Edits to a nanobody against a bacterial HTH hxlR-type domain-containing protein

Target, the HTH hxlR-type domain-containing protein: MTPTERDYRQQEAFHRLTDVLRCKWTVAVLDALGQGINRPGQILRALPGLTTKVLYERVHKLERYGLVVRRAYPELPPRVEYELTERGQQLIELIRQMRAFAQAWVDEVAEDASFTEK

Starting nanobody, numbered sequentially rather than by an antibody scheme: EVQLAESGGGLVEPGGSLRLSCAASGRDFDDYDLGWGRQAPGKQRELVATIFPDGGTYYVDSVKGRFTISRDNAKNTVYLQMNSLKPEDTAVYYCNAWDIPDDDPDEASWGQGTQVTVSS

Predicted starting complex, target first:
């Protein structure tokens, strides 16, 4: 792998990560999958305000990034389930650690009255 | 609620092709899971194909590779291209729509059906 090829692949990987993290619905859908909520209707009911269109856009992106796979079964309507890949599970764990860091940071700043002053 | 109307059925020889169309009326066509089911005489209605709002598709094994589902959101129409037709494909074909993918099948919108007959 040439240095230019390594730089391109690193940039692409980083762009995927930031693309996921920047959107609340993409993270929220990923979190639901991590909790075993894995059918489209279940996800919609668990995430008030999420539309069917946005759900399908977000799962399509997650699938393109190799974080999720779609399983469809021959029922009427088709039973559709999403499954986290190994990489998807790793990202959920990373997000959990990032949330713990952010919470600790907010708690430390809240003890400094100058930060929380409105 | 969506109303569905199928067309394009007919009599065809084995190995032939037909293209079914389903015109939809109603709000938010772009957000519906759309599909085709079929019912042969004396049999239960079965799934044939589904197309999701993101363009993803699902086919039952018996039609995979022979049938192609597609949608044209500008025309509010879903299609089923049926190639390499076999006598066992003979059935009434129904178009269907679901607003929420996990909803009860009895809550689905169904068309009136169009007859497809494959015989020599």
């Amino acid at each position: 792998m040439t240095p230019t090829e390594r730089d391109y692949r690193q940039q692409e990987a980083f762009h995927r990560l930031t693309d996921v993290l920047r959107c609340k619905w993409t993270v929220a859908v990923l979190d639901a999958l991590g909790q075993g909520i894995n059918r489209p209707g279940q996800i919609l009911r668990a995430l008030p305000g999420l539309t069917t269109k946005v759900l399908y856009e977000r799962v399509h992106k997650l699938e393109r990034y190799g974080l999720v796979v779609r399983r469809a079964y021959p029922e009427l309507p088709p039973r559709v389930e999403y499954e986290l890949t190994e990489r998807g599970q790793q990202l959920i764990e990373l997000i959990r650690q990032m949330r713990a860091f952010a919470q600790a940071w907010v708690d430390e700043v809240a003890e400094d009255a100058s930060f929380t002053e409105k | 609620e969506v109303q569905l109307a199928e067309s394009g059925g007919g009599l065809v020889e084995p190995g032939g092709s037909l293209r079914l169309s389903c015109a939809a009326s109603g709000r938010d066509f772009d957000d519906y899971d759309l599909g085709w089911g079929r019912q042969a005489p004396g049999k239960q209605r079965e799934l044939v194909a589904t197309i999701f709002p993101d363009g993803g598709t699902y086919y039952v094994d018996s039609v995979k590779g022979r049938f192609t589902i597609s949608r044209d959101n500008a025309k509010n129409t879903v299609y089923l291209q049926m190639n390499s037709l076999k006598p066992e494909d003979t059935a009434v074909y129904y178009c269907n729509a679901w607003d929420i993918p996990d909803d009860d099948p009895d809550e689905a919108s169904w068309g009136q059906g169009t007859q497809v007959t494959v015989s020599s």

All structures and binding outcomes here were predicted by computation, and none was measured in an assay.

The first mutant carried Tyr58Val in the binder's CDR2, where the tyrosine lay against target Ala72, Tyr73 and Pro74. Our calculations indicated that the edit favored complex formation, and it was carried forward. Valine reached the same target residues, so the contacts alone did not explain the gain. A compact hydrophobic side chain may simply have fitted more easily where this target strand ran into a loop.

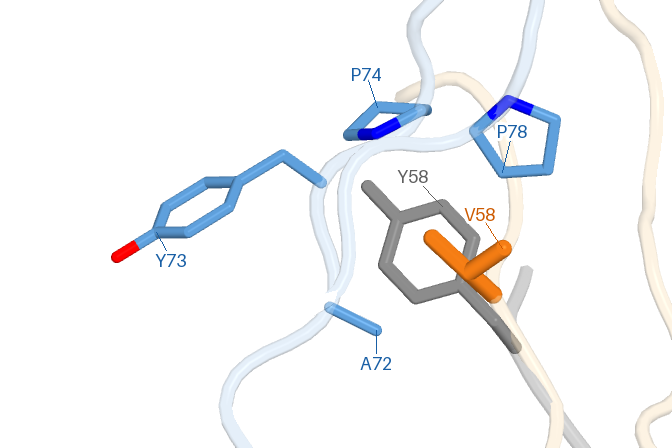
Tyr58Val beside target Ala72, Tyr73, Pro74 and Pro78, with the old side chain gray, the new one orange and target residues blue. Each close-up shows one of several predicted models, with close polar atoms joined by dashes; only those that persist from model to model count as bonds in the text.

Val58Trp replaced the new valine, which rested on target Ala72, Tyr73 and Pro74. The predicted binding verdict was strongly unfavorable, and valine stayed. The mutant could not be placed reliably on the target, leaving no contacts to interpret. The order of valine, then tyrosine, then tryptophan suggested limited room here.

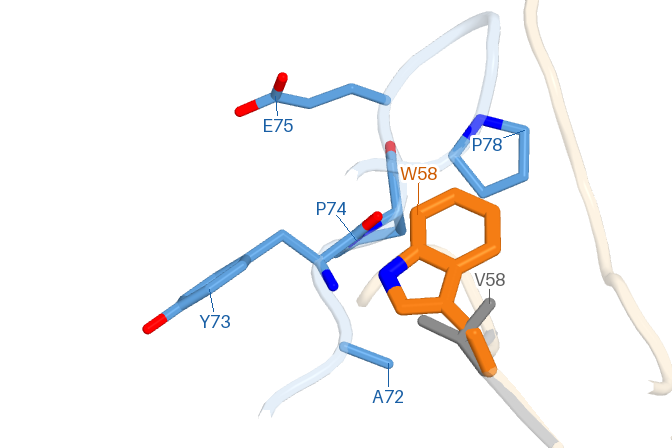
Val58Trp, laid onto the earlier design's pose, near target Ala72, Tyr73 and Pro74.

Asp33Phe changed a CDR1 aspartate that hydrogen-bonded to target Tyr56. Against the best design so far, the edit was predicted to leave binding about the same, and it was not kept. The phenylalanine lay against target Tyr56 and Val80, while binder Phe52 picked up a contact with target Arg70. In this background, the added nonpolar contact may have offset the lost hydrogen bond.

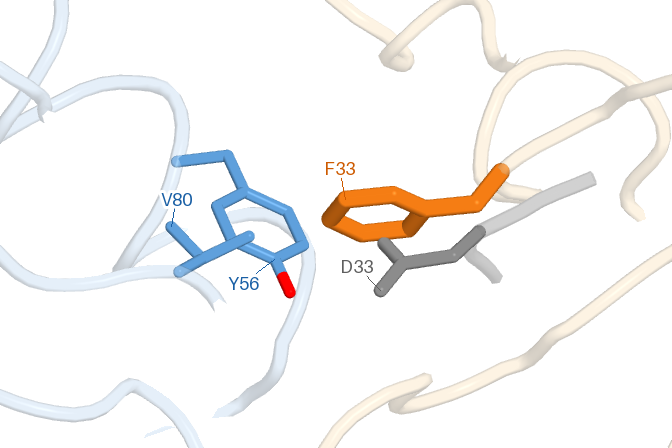
Asp33Phe with target Tyr56 and Val80.

Pro101Leu fell in CDR3, where the proline only grazed target Gly41 and Arg45 in the best design so far. This mutant was modelled as a roughly equally effective binder, and proline stayed. Leucine met target Leu44 and made a backbone hydrogen bond to target Arg45, and binder Phe52 again reached target Arg70. However, binder Asp33 lost its hydrogen bond to target Tyr56, and binder Val58 left target Tyr73. Gains and losses appeared to cancel.

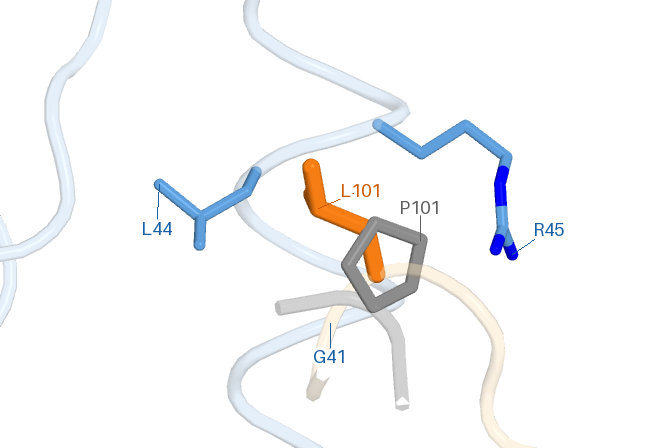
Pro101Leu with target Gly41, Leu44 and Arg45.

Gly56Thr added a side chain at a CDR2 position that had only brushed target Arg70. Its computed effect on binding was essentially nil, and it was set aside. Threonine leaned on target Arg70 and hydrogen-bonded to it. Such a bond may have been worth little, since surface polar groups give up bonds to water in order to pair.

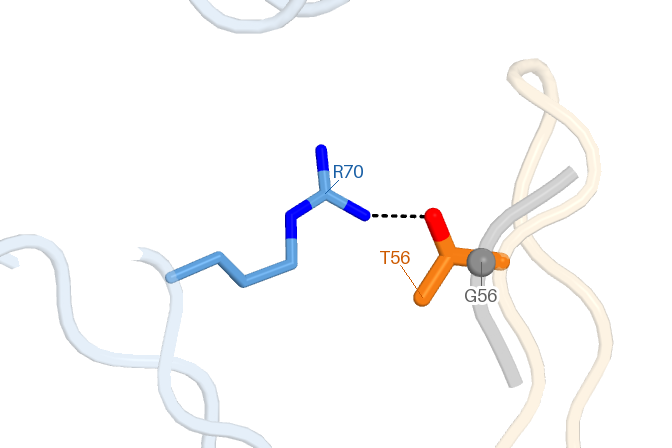
Gly56Thr with target Arg70.

Phe52Gln replaced a CDR2 ring that sat against target Tyr56 and Val80. Our calculations indicated that the edit was about neutral toward complex formation, and phenylalanine was retained. Glutamine still lay along target Tyr56 and hydrogen-bonded to both it and target Arg70. Elsewhere, binder Asp54 lost its salt bridge with target Arg70, and binder Val58 lost touch with target Tyr73. The long, neutral side chain seemed to make up in polar contacts what the mutant had given up.

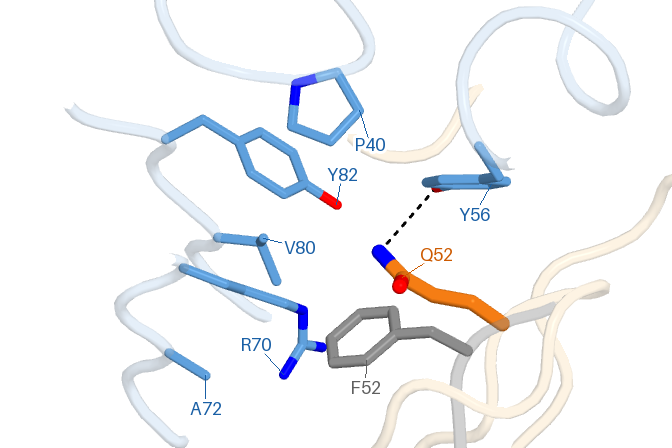
Phe52Gln with target Tyr56, Arg70 and Val80 among the surrounding residues.

Gly56Arg put a long, positively charged side chain in place of the binder glycine at the edge of target Arg70. The predicted binding verdict was favorable, and the edit joined Val58 in the best design so far. The arginine formed a salt bridge with Glu63 on a target helix and lay alongside target Arg70. This brought like charges close together, and the salt bridge from binder Asp54 to target Arg70 disappeared. Reaching the glutamate, which threonine had not done, probably outweighed those costs.

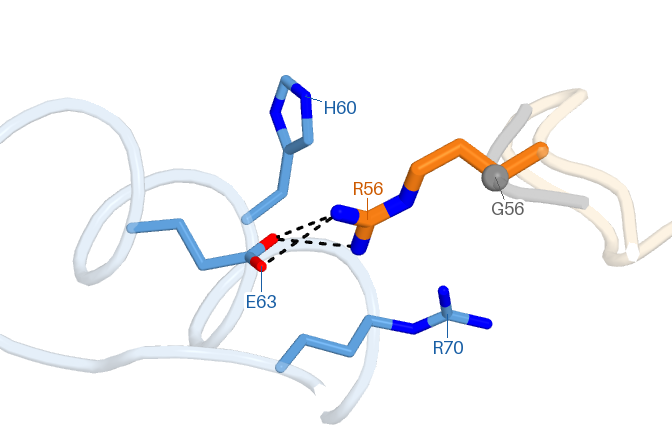
Gly56Arg with target His60, Glu63 and Arg70.

Pro53Val changed a CDR2 proline that rested on target Tyr56. Against the best design so far, the edit was predicted to give a better binder, and it was carried forward with Arg56 and Val58. Valine kept the contact and extended it to target Thr52 and Lys53 on the same helix. Binder Phe52 also gained target Pro78, and binder Pro105 gained target Leu76. The branched side chain likely covered the helix more fully, and removing the proline may have let the loop settle closer.

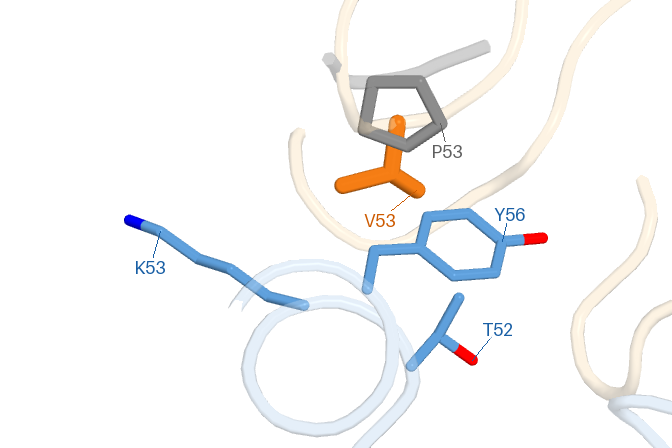
Pro53Val with target Thr52, Lys53 and Tyr56.

Asp33Phe was then tried in this new background, where the binder's aspartate both hydrogen-bonded to target Tyr56 and lay against it. The mutant was modelled as a much weaker binder, so aspartate stayed. Phenylalanine touched target Tyr56, but binder Phe52 no longer did. Binder Val53 also lost target Lys53, and framework Leu47 lost target Pro78. Since the same edit had been neutral earlier, the closer fit around target Tyr56 had probably left less room for another ring.

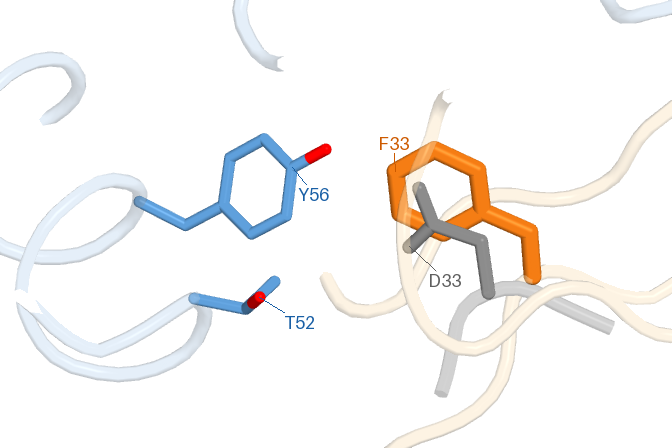
Asp33Phe with target Thr52 and Tyr56.

Phe52Asp put a short acid in place of the binder ring that now spanned target Tyr56, Pro78 and Val80. Its computed effect was to reduce binding sharply, and it was dropped. Aspartate formed a salt bridge with target Arg70 but kept none of the ring's contacts. Binder Val53 came away from target Thr52 and Lys53, and binder Asp33 fitted less closely against target Tyr56, although binder Ile100 gained target Pro40 and Leu44. Unlike the earlier glutamine, aspartate was probably too short and too highly charged for this largely nonpolar patch.

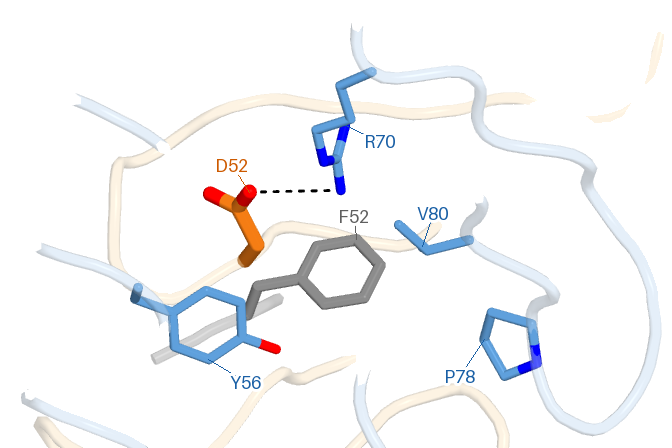
Phe52Asp with target Tyr56, Arg70, Pro78 and Val80.

Pro101Gln altered the CDR3 proline, which by now sat against target Pro40 and Leu44. Our calculations indicated that the edit disfavored complex formation, and it was not kept. Glutamine held on to target Leu44 and made a backbone hydrogen bond to target Arg45, but the pose shifted. Binder Asp33 left target Tyr56 for Pro78, and binder Leu47 lost target Pro78. A new hydrogen bond from binder Asp31 to target Thr52 and a restored salt bridge from binder Asp54 to target Arg70 apparently did not compensate.

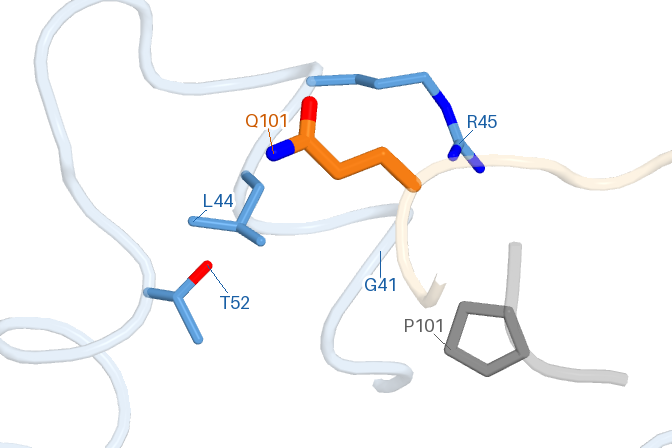
Pro101Gln, with the old binder laid onto the new pose, near target Gly41, Leu44, Arg45 and Thr52.

Pro101Leu was revisited next, removing the same proline from beside target Pro40 and Leu44. The predicted binding verdict was unfavorable, and proline stayed. Leucine made the same contacts as glutamine had. Again binder Asp33 moved from target Tyr56 to Pro78, binder Leu47 lost target Pro78, and binder Asp54 regained target Arg70. Similar results from polar and nonpolar replacements pointed to the loss of proline itself. Its rigid ring may have mattered more once it was seated on the target helix than in the earlier background, where it hardly made contact.

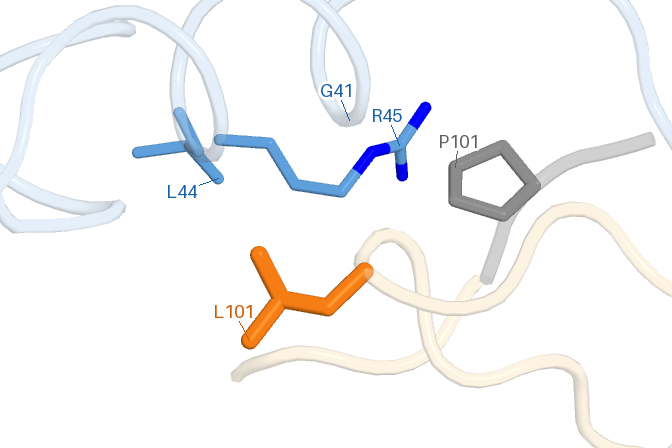
Pro101Leu, with the old binder laid onto the new pose, near target Gly41, Leu44 and Arg45.

Ile100Val shortened a CDR3 side chain that lay against target Gly41. Against the best design so far, the edit was predicted to leave binding essentially unchanged, and it was not adopted. Valine only skimmed target Gly41 and Arg45, which suggested that the isoleucine's contact contributed little.

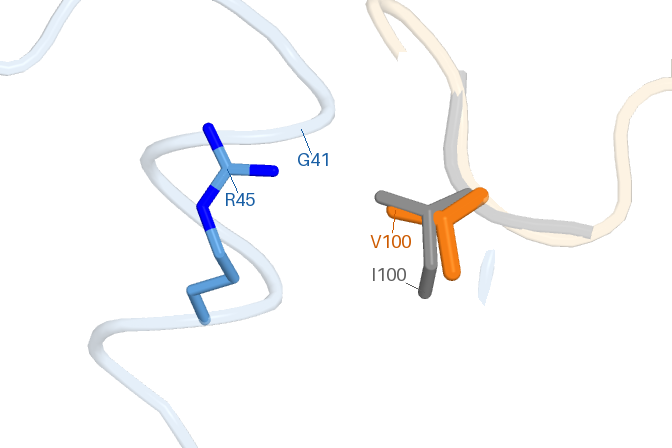
Ile100Val with target Gly41 and Arg45.

Asp99Pro replaced a CDR3 aspartate that made only glancing contact with target Thr52. This mutant was modelled as a weaker binder, and aspartate was retained. Proline had no consistent contact with the target, so the interface offered little explanation. It may have constrained the loop awkwardly, since proline restricts backbone angles and lacks an amide hydrogen.

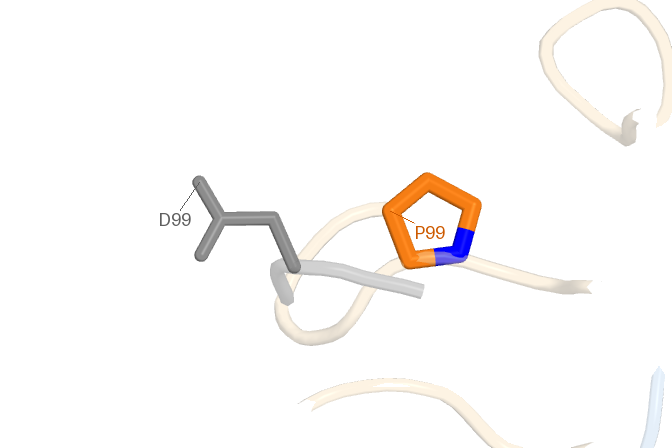
Asp99Pro, with no target residue close enough to be drawn.

Phe52Val substituted a small hydrophobic side chain for the binder ring lying across target Tyr56, Pro78 and Val80. Its computed effect was a large reduction in binding, and phenylalanine stayed. No dependable bound arrangement emerged. Taken with the aspartate and glutamine results, this suggested that the position needed reach and that hydrophobicity alone was insufficient, though glutamine had been tried only in an earlier background.

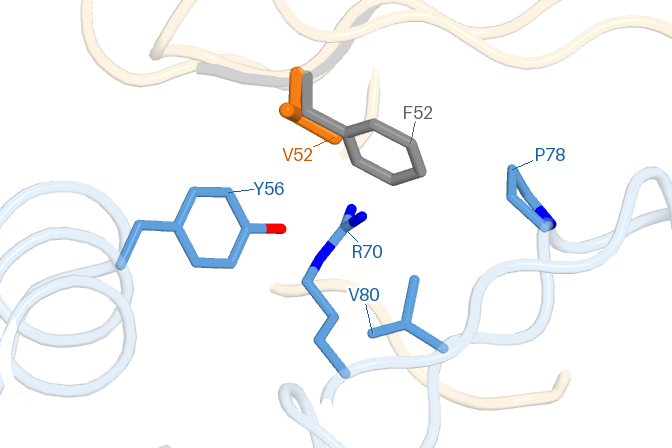
Phe52Val, laid onto the earlier design's pose, near target Tyr56, Arg70, Pro78 and Val80.

Asp33Arg reversed the charge of the CDR1 residue that lay against target Tyr56 and hydrogen-bonded to it. Our calculations indicated that the edit strongly disfavored complex formation, and it was dropped. Arginine bonded instead to the backbone of target Pro78. Binder Phe52 lost target Tyr56, binder Val53 lost target Lys53, and binder Val58 lost target Tyr73. As with phenylalanine in this background, a larger side chain seemed to disturb the fit of CDR2.

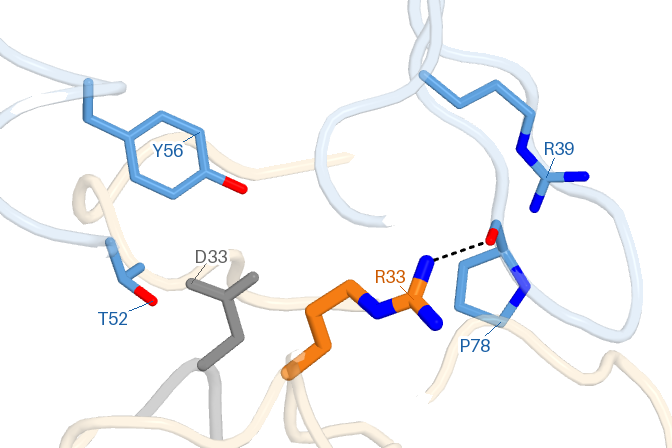
Asp33Arg with target Arg39, Thr52, Tyr56 and Pro78.

Ile100Leu moved the branch point of the CDR3 side chain resting on target Gly41. The predicted binding verdict was neutral, and isoleucine stayed. Leucine touched target Leu44 instead. Together with the valine result, this suggested that the position tolerated modest changes in aliphatic shape.

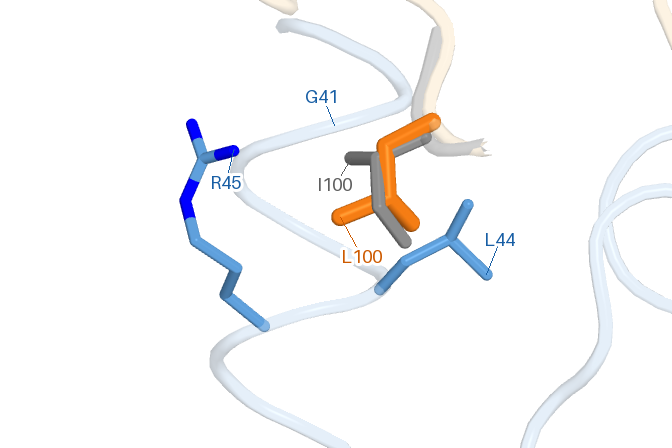
Ile100Leu with target Gly41, Leu44 and Arg45.

Arg56Val replaced the CDR2 arginine that paired with target Glu63 and lay beside target Arg70. Against the best design so far, the edit was predicted to give a far poorer binder, and arginine was retained. Valine scarcely reached target Arg70, and the link to target Glu63 was gone. Binder Asp54 recovered its salt bridge with target Arg70, and binder Asp99 gained a backbone hydrogen bond to target Thr52. Their failure to compensate supported the inference that reaching the glutamate mattered most.

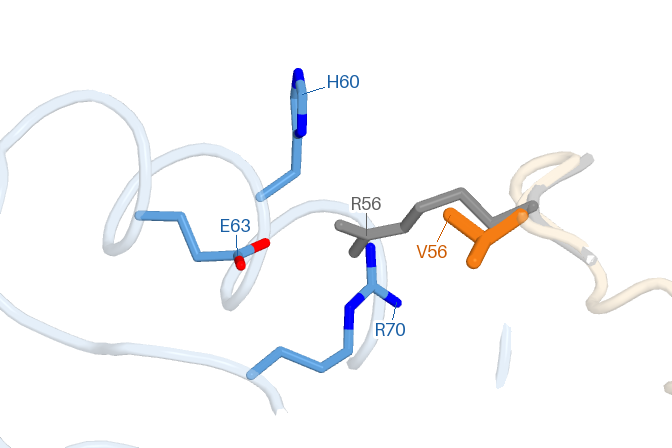
Arg56Val with target His60, Glu63 and Arg70.

The best design overall combined Pro53Val, Gly56Arg and Tyr58Val, all in CDR2. It was predicted to bind far better than the starting nanobody, with a confidently modelled interface.

Final design: EVQLAESGGGLVEPGGSLRLSCAASGRDFDDYDLGWGRQAPGKQRELVATIFVDGRTVYVDSVKGRFTISRDNAKNTVYLQMNSLKPEDTAVYYCNAWDIPDDDPDEASWGQGTQVTVSS

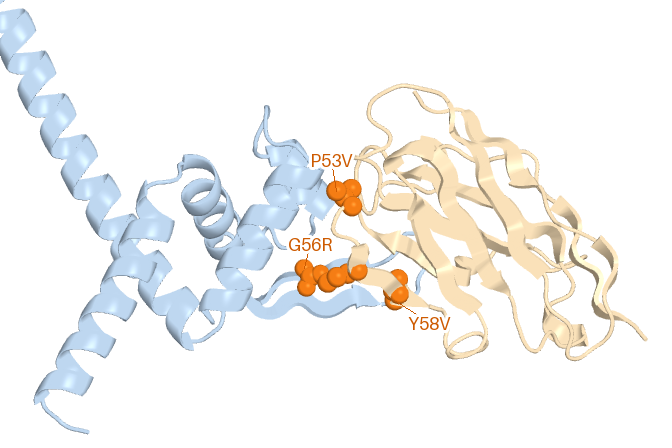
The whole final complex, with the target pale blue, the binder pale orange and side chains that differ from the start as orange spheres.

The predictions favored a binder that closely surrounded target Tyr56. That meant a small hydrogen-bonding aspartate at binder position 33, a side chain with the reach of phenylalanine at 52, and valine at 53 to cover the neighboring helix surface. They also favored a long, positive side chain at binder position 56 to pair with target Glu63, and a compact hydrophobic one at 58 against target Tyr73 and Pro74. In CDR3, proline was preferred at 101, while 100 accepted isoleucine, valine or leucine.

Other modelled contacts were never tested by an edit. Binder Leu47, Thr50, Trp98, Pro105 and Trp110 covered the target loop from Pro74 to Pro78, and binder Asp102 and Asp103 formed salt bridges with target Arg39 and Arg45, respectively.

In the final background, the predictions argued against bulk at binder position 33, short side chains at 52 or 56, proline at 99 and replacing the proline at 101. Large aromatics at 58 had been disfavored earlier. A new hydrogen bond or salt bridge did not by itself ensure better predicted binding, and edits that were tolerated early could become costly once the surrounding fit had changed.